# A minibinder for a DOMON-like protein from Sphingorhabdus

Our target is a DOMON-like domain-containing protein from Sphingorhabdus, and we may be looking at just one of its domains. The site takes in an exposed strand, a short acidic helix and loops that carry hydrophobic side chains.

Here is the target: MKCHPDTPTKAVDEFTVEVELQEHGRIWIRYHVVAPVDELTLGLPSAAERTDGLWKTTCFEAFVMQAGNPGYLEFNFAPSSEWAAYSFSGYREAMEELPMPIAPELGNDVSQINFALEATFELPHAFADKDLLLAITAVIEELDGTKSYWSLAHPSGAPDFHHPDCFTLRLPARAEP

And here is our 78-residue starting binder: LEIPPRLRVRAGDRELEVAFAIVNVLLLIRRAKRKRDPEITRTLERILDDFLAGRISYDEFAALVAGVVKEIVRRANQ

Here is the predicted structure of the unmutated complex.
Amino acid sequence: MKCHPDTPTKAVDEFTVEVELQEHGRIWIRYHVVAPVDELTLGLPSAAERTDGLWKTTCFEAFVMQAGNPGYLEFNFAPSSEWAAYSFSGYREAMEELPMPIAPELGNDVSQINFALEATFELPHAFADKDLLLAITAVIEELDGTKSYWSLAHPSGAPDFHHPDCFTLRLPARAEP
Amino acid sequence: LEIPPRLRVRAGDRELEVAFAIVNVLLLIRRAKRKRDPEITRTLERILDDFLAGRISYDEFAALVAGVVKEIVRRANQ
């Protein structure tokens, strides 16, 4: 993960991500932050409910598009176990809530110097068995008021996680009869 | 109270979620002491004691801690 140069971190030493495409359009992601965890704004566990505005504090994100398709999905995962999912018809266009018949499965792994969030979620049927492009991003808030913006890639200019240049992770279709 | 070396929590496991919440507050108290902030330290210790004694619910505990965190961040941005 790369920290956006306009939003330097003070506490984060390392930020890595692991991604796995599973059967039936399931995606597993592990976000791993190496930092003094007492410098991070993590919030407290809540009911695992759909909640808007999670990106205003520490939030782990995944964007998913079909290769060659202008539309995409956005998933937000908070350390509190709150989550959100949206669909877009193109760059920031026609945002709608994405129906999620099965809520994302979330888990946290914490120590004094490590915070990890694992998320497993199902894509809509239309995305199953397609070649996918992903953007993997995060907002990390620190207790000193610092916010840093993280992505596999950043466009030029201010942080913009929706920008096409962020979608650098290719996941080829798993199974094709 | 001790901060465990590692804690794994799955969403929906209430006992572990409460444990994670307690760990988070213990880490906040440790930070407040390191920053030499006795007001924040005493406030967090009181909130935690009230929760552990059963004087406040988990929802009340979480709301009070969130308020303290917002104040910490707000002061840092002044």
């Amino acid at each position: 993960m790369k920290c956006h140069p306009d939003t330097p971190t003070k506490a984060v030493d390392e930020f890595t991500v692991e991604v796995e495409l599973q059967e039936h359009g399931r995606i597993w992601i592990r976000y791993h932050v190496v930092a003094p965890v007492d410098e991070l704004t993590l919030g407290l566990p809540s009911a695992a409910e759909r909640t808007d505005g999670l990106w205003k504090t520490t939030c782990f994100e995944a964007f998913v598009m079909q290769a060659g398709n202008p539309g995409y999905l956005e998933f937000n995962f908070a350390p509190s176990s709150e989550w959100a999912a949206y669909s877009f018809s193109g760059y920031r266009e026609a945002m709608e809530e994405l129906p999620m018949p099965i809520a994302p499965e979330l888990g946290n792994d914490v120590s004094q110097i490590n915070f990890a969030l694992e998320a497993t979620f199902e894509l809509p049927h239309a995305f199953a068995d397609k070649d996918l492009l992903l953007a993997i991003t995060a907002v990390i808030e620190e207790l000193d008021g610092t916010k840093s913006y993280w992505s596999l890639a950043h466009p030029s200019g201010a942080p913009d996680f929706h920008h096409p240049d962020c979608f650098t992770l290719r996941l080829p279709a798993r199974a094709e009869p | 109270l001790e901060i465990p070396p590692r804690l794994r929590v799955r969403a929906g496991d209430r006992e572990l979620e409460v444990a994670f919440a307690i760990v988070n507050v213990l880490l906040l108290i440790r930070r407040a002491k390191r920053k030499r902030d006795p007001e924040i330290t005493r406030t967090l210790e009181r909130i935690l004691d009230d929760f552990l004694a059963g004087r406040i619910s988990y929802d009340e505990f979480a709301a009070l801690v969130a308020g303290v965190v917002k104040e910490i961040v707000r002061r840092a941005n002044q």

The binder pairs its first strand with the target's strand around Leu106 to Val110. Binder helix 1 runs from the target's Pro45 toward Asp38 and Glu39, while helix 3 lies against the target's Leu44 and Leu143.

Every structure and binding outcome you will meet comes from computation, and none has been measured. We compare each variant with the best design so far, which I call the reference, and every replacement is in the binder.

## The target's acidic helix and Leu44

We begin with Arg34His and Lys35Phe. For this binder, the pair is predicted to hinder binding severely. In the reference, Arg34 forms salt bridges with the target's Asp38 and Glu39, and Lys35 just brushes Glu39. The variant has no reliable modelled pose, so we cannot describe its contacts. Removing two positive charges beside an acidic patch is a plausible cause, though we cannot divide the blame between them.

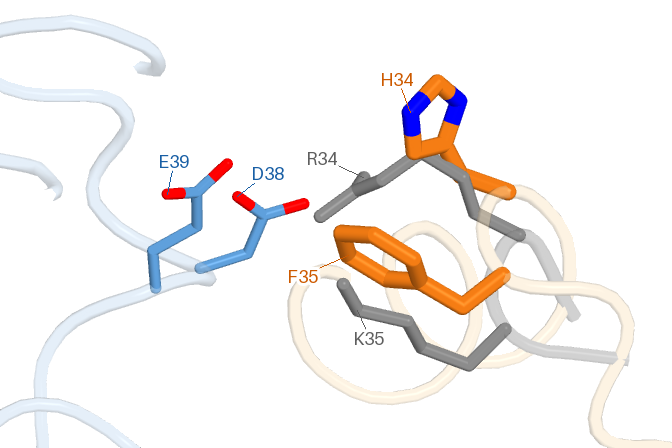
Arg34His and Lys35Phe beside the target's Asp38 and Glu39, with old side chains in gray, new ones in orange and target residues in blue. Each close-up shows one of several predicted models, with close polar atoms joined by dashes; the discussion ignores those that don't recur across predictions.

Introduced into helix 3, Phe61Met gives a predicted affinity that is essentially conserved. The phenylalanine rests against the target's Leu44, whereas the methionine only grazes it. Elsewhere, the binder's Arg30 picks up contact with the target's Gln112. Several other binder residues surround Leu44, which may be why the looser fit costs so little. The reference stays.

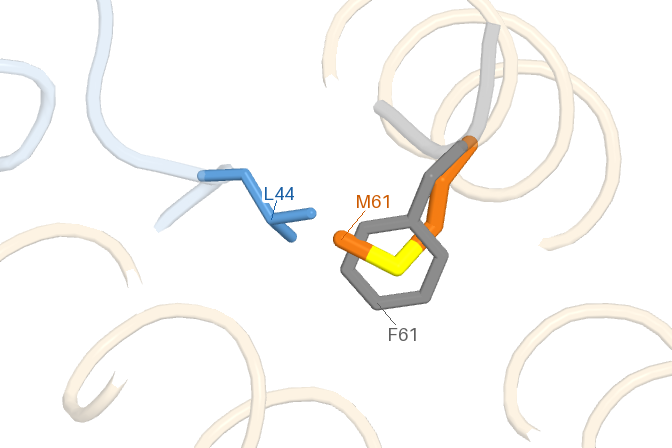
Phe61Met next to the target's Leu44.

Arg31Ile likely disfavors complex formation, and by a wide margin. The arginine does two jobs: it lies against the target's Asp38, Glu39 and Leu143, and it forms a salt bridge with Glu39. With isoleucine, no trustworthy pose emerges. I infer that this spot needs both the reach and the charge of arginine, and a short, branched hydrocarbon offers neither.

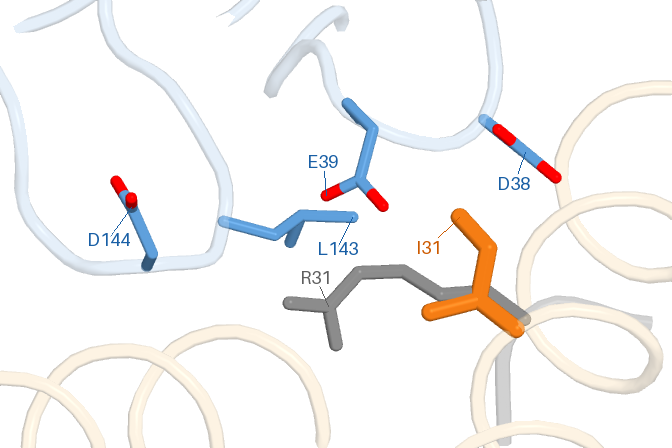
Arg31Ile laid onto the reference pose, with the target's Asp38, Glu39, Leu143 and Asp144.

## The rim and the face of binder helix 1

With Asn77Gln in place, the binder is expected to hold the target about as well as before. At the end of helix 3, the asparagine is only just within reach of the target's Asp144 and Gly145. Glutamine keeps the amide and adds one carbon, enough to settle against Gly145. That small contact at the rim brings no clear benefit, and we leave it behind.

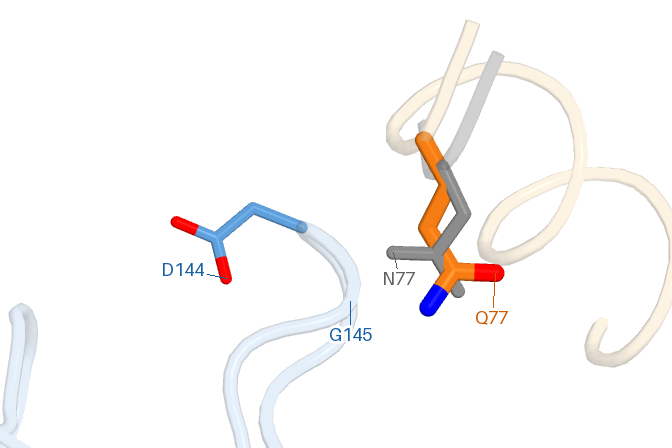
Asn77Gln near the target's Asp144 and Gly145.

Now take Phe20Trp with Arg31Gln, where the computed verdict is strongly destabilizing for binding. The larger ring at position 20 keeps the contacts with the target's Pro45 and Val110 and adds Leu42. Gln31 still touches Leu143, but it loses Asp38 and trades the salt bridge to Glu39 for a hydrogen bond. Losing that charge would fit what we saw with isoleucine, although the tryptophan may contribute too.

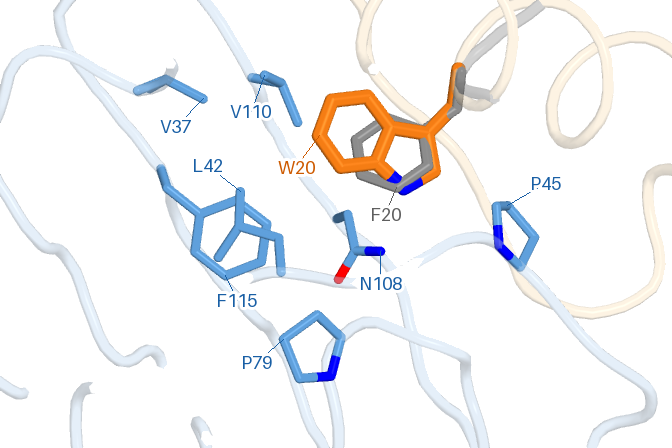
Phe20Trp among the target's Val37, Leu42, Pro45, Pro79, Asn108, Val110 and Phe115.

For this binder, Pro5Ala is binding-neutral in the prediction. The position sits in the loop before the first strand, and proline and alanine alike merely skim the target's Val110, Ser111 and Gln112. There seems to be little here to gain or lose, and we keep the proline.

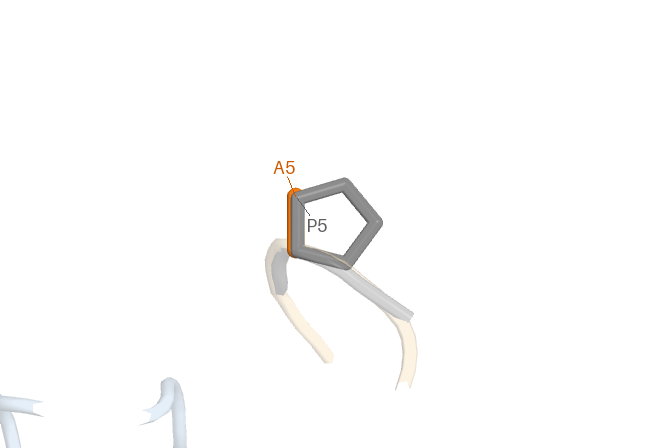
Pro5Ala, with no target residue close enough to be drawn.

Introduced together, Arg8Asn and Arg31Leu give a predicted affinity that is badly compromised. In the reference, Arg8 on the binder's strand lies against the target's Asp109 and forms a salt bridge with it, while Arg31 pairs with Glu39. Both charges are now gone, and the model cannot place the binder with confidence. Since replacing Arg31 alone can do this much, we learn little about Arg8 itself.

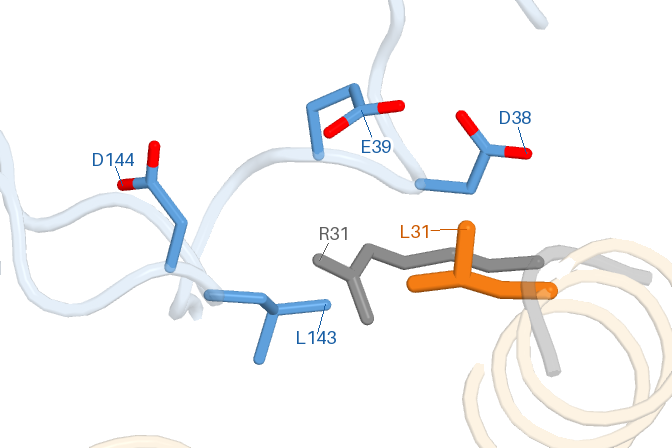
Arg31Leu with the target's Asp38, Glu39, Leu143 and Asp144.

Glu17Met likely disfavors complex formation, with a clear though more moderate drop. In helix 1, the glutamate leans on the target's Pro45. Methionine keeps that contact and adds Ser46, and the binder's Ala21 now reaches Pro45 too. The contacts do not explain the loss, and they remind us that touching more of the target need not improve a design.

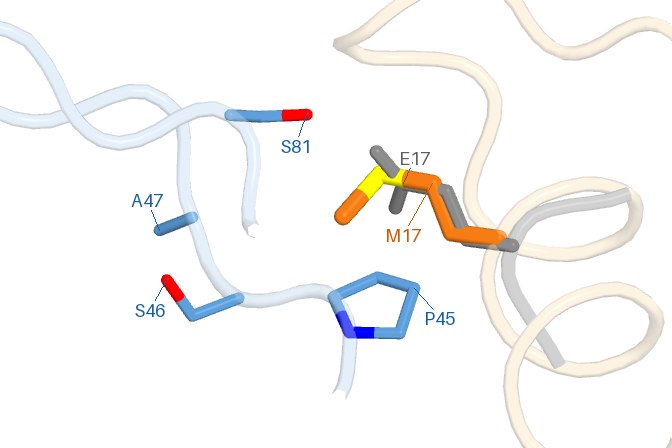
Glu17Met near the target's Pro45, Ser46, Ala47 and Ser81.

With Arg34Pro in place, the binder is expected to bind far more weakly. Proline cannot make the arginine's salt bridges to the target's Asp38 and Glu39, and again we get no dependable pose. Proline also lacks the backbone NH that a helix uses, so it may distort helix 1. Still, what both variants at this position share is the loss of arginine's charge.

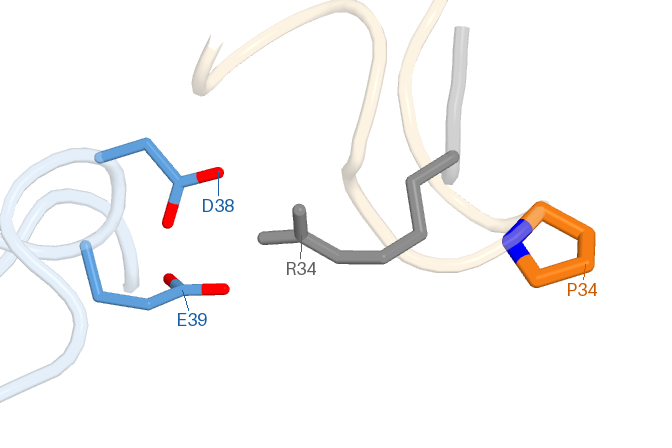
Arg34Pro laid onto the reference pose, beside the target's Asp38 and Glu39.

## The target's Gly43 loop and the paired strands

For Asn24Ile, the computed verdict is heavily destabilizing for binding. Asn24, in helix 1, hydrogen-bonds to the backbone of the target's Gly43 and rests against Leu44. The isoleucine variant yields no convincing pose. An exposed stretch of backbone needs a polar partner when it is covered, and I suspect that isoleucine leaves this one unsatisfied.

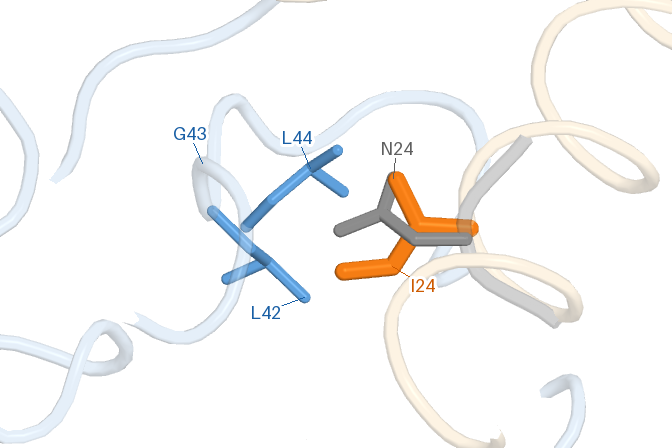
Asn24Ile laid onto the reference pose, with the target's Leu42, Gly43 and Leu44.

For this binder, Leu7Lys with Val9Asn is predicted to hinder binding greatly. Both positions lie in the binder's strand, and both keep their backbone hydrogen bonds, position 7 to the target's Val110 and position 9 to Asn108. So the contacts give us no explanation. Perhaps the hydrophobic side chains help seat the strand against the rest of the binder, but that is conjecture, and we cannot tell which replacement matters.

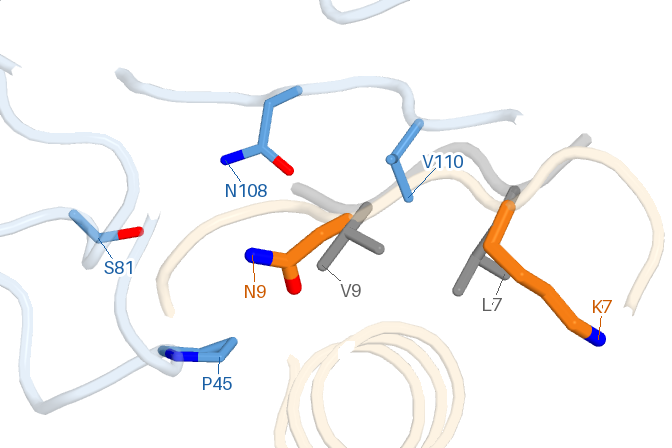
Leu7Lys and Val9Asn with the target's Pro45, Ser81, Asn108 and Val110.

Introduced as a pair, Leu7Phe and Asn24Lys give a modelled affinity that is roughly conserved. Phe7 stays hydrophobic and keeps the backbone bond to the target's Val110. Lys24, like asparagine, hydrogen-bonds to the Gly43 backbone and lies against Leu44. Meanwhile, the binder's Phe20 gains contact with the target's Asn108, and its Ala62 loses Leu44. This fits the idea that position 24 needs a hydrogen-bond donor, but the reference is unchanged.

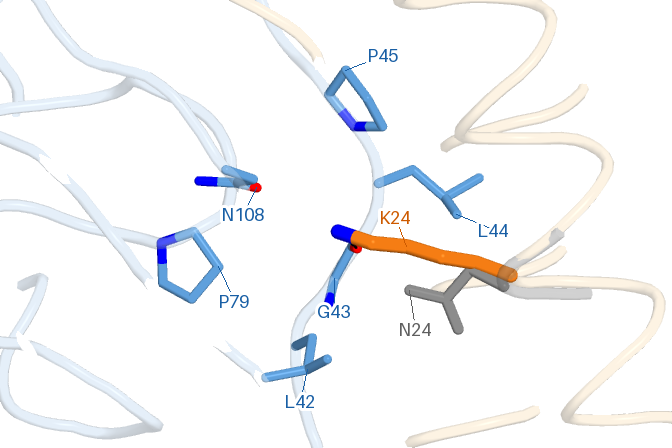
Asn24Lys with the target's Leu42, Gly43, Leu44, Pro45, Pro79 and Asn108.

Asn24Leu with Leu28Asn likely disfavors complex formation, and sharply so. Leu24 gives up the hydrogen bond and sits against the target's Leu42 and Pro45. Asn28 leaves the target's Leu143, where the leucine was, and takes over the Gly43 bond and the Leu44 contact.

In effect, the donor has moved one turn along the helix, and the pose shifts. The binder's Ala11 loses its backbone bond to the target's Leu106, and its Arg8 comes near the like-charged Arg30 of the target. Binder residues Glu17 and Phe20 both leave Pro45, although Ala21 reaches it and Phe20 gains Asn108. My reading is that the Gly43 bond must come from a position that suits the rest of the interface.

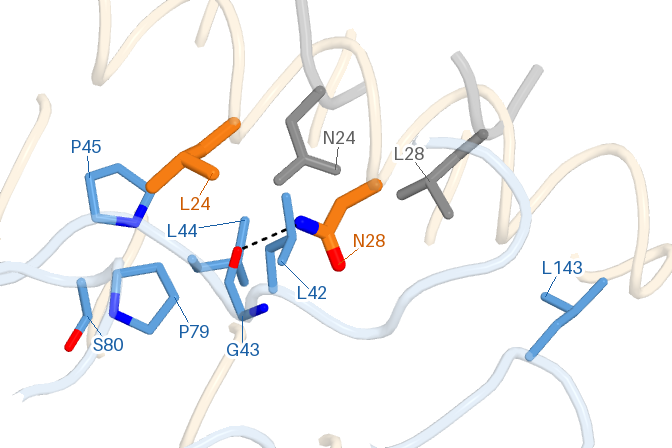
Asn24Leu and Leu28Asn with the target's Leu42, Gly43, Leu44, Pro45, Pro79, Ser80 and Leu143.

## Binder helices 3 and 1 around the target's Thr41 and Leu42

With Val73Lys in place, the binder is expected to bind the target better. The valine in helix 3 touches only the target's Leu143. Lysine keeps that contact, extends along Thr41 and Glu141, and adds a hydrogen bond to the first and a salt bridge to the second. Elsewhere, the binder's Arg6, Leu7 and Ala21 close up against the target's Asp109, Val110 and Pro45, respectively.

Lysine seems to suit this spot because its carbon chain can cover the leucine while its charged tip reaches polar partners beyond. This variant becomes our reference.

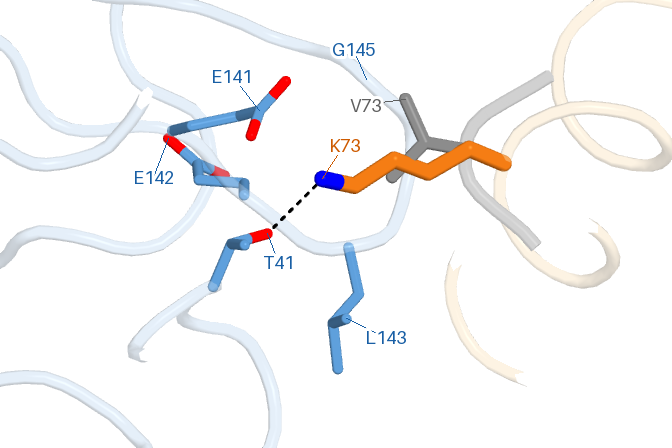
Val73Lys with the target's Thr41, Glu141, Glu142, Leu143 and Gly145.

On that background we make Asn24Gln and Leu27Phe, and the computed verdict is stabilizing for binding. Gln24 preserves the bond to the target's Gly43 backbone and the contact with Leu44, and it adds Leu42. Leu27 touches the target's Val37 and Asp38, and the broader phenylalanine ring keeps both while reaching Val110 and Gln112. The binder's Phe20 also gains Leu42, while Arg6 eases away from Asp109 and Ala21 from Pro45.

The pair appears to fill more of the site without sacrificing the hydrogen bond, though neither replacement can claim the credit alone. We carry both forward.

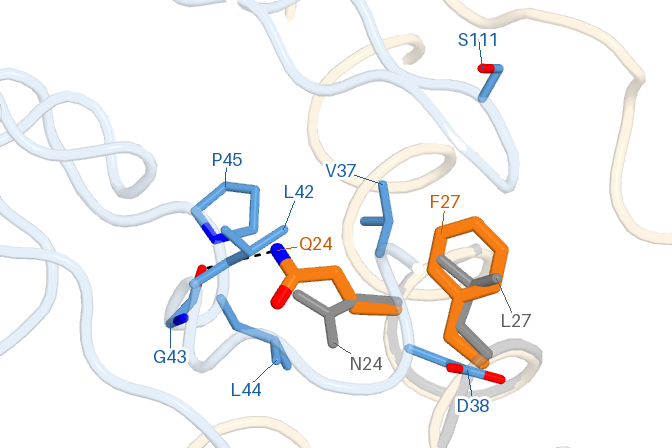
Asn24Gln and Leu27Phe with the target's Val37, Asp38, Leu42, Gly43, Leu44, Pro45 and Ser111.

## The interface as a whole

Our best design carries Asn24Gln, Leu27Phe and Val73Lys. It is predicted to bind far better than the start, with a confidently modelled interface.

Here is its sequence: LEIPPRLRVRAGDRELEVAFAIVQVLFLIRRAKRKRDPEITRTLERILDDFLAGRISYDEFAALVAGVVKEIKRRANQ

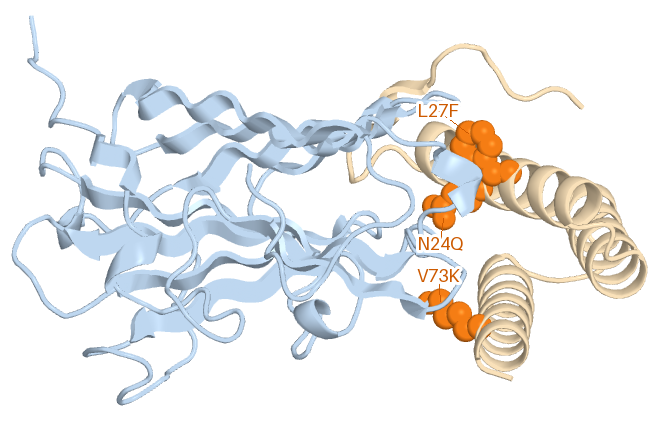
The final complex, with the target in pale blue, the binder in pale orange and the side chains that differ from the start as orange spheres.

So what does this target want? The predictions favor long, positive side chains facing its acidic residues: the binder's Arg31 and Arg34 at Asp38 and Glu39, and Lys73 at Glu141. At binder position 24 they favor a hydrogen-bond donor for the target's Gly43 backbone, with glutamine alongside Phe27 the best combination tried. They also favor a paired binder strand that stays hydrophobic at positions 7 and 9, although that evidence comes from double replacements.

Around these anchors, the best model covers the target's Leu42, Leu44, Pro45, Val110 and Leu143, largely with hydrophobic side chains such as the binder's Phe20, Leu28, Val65 and Ile72. Binder positions 5, 61 and 77 tolerate the modest changes we tried. What the predictions advise against is removing the charge at 31 or 34, putting a purely hydrophobic side chain at 24, moving its donor along the helix, or exchanging Glu17 for methionine.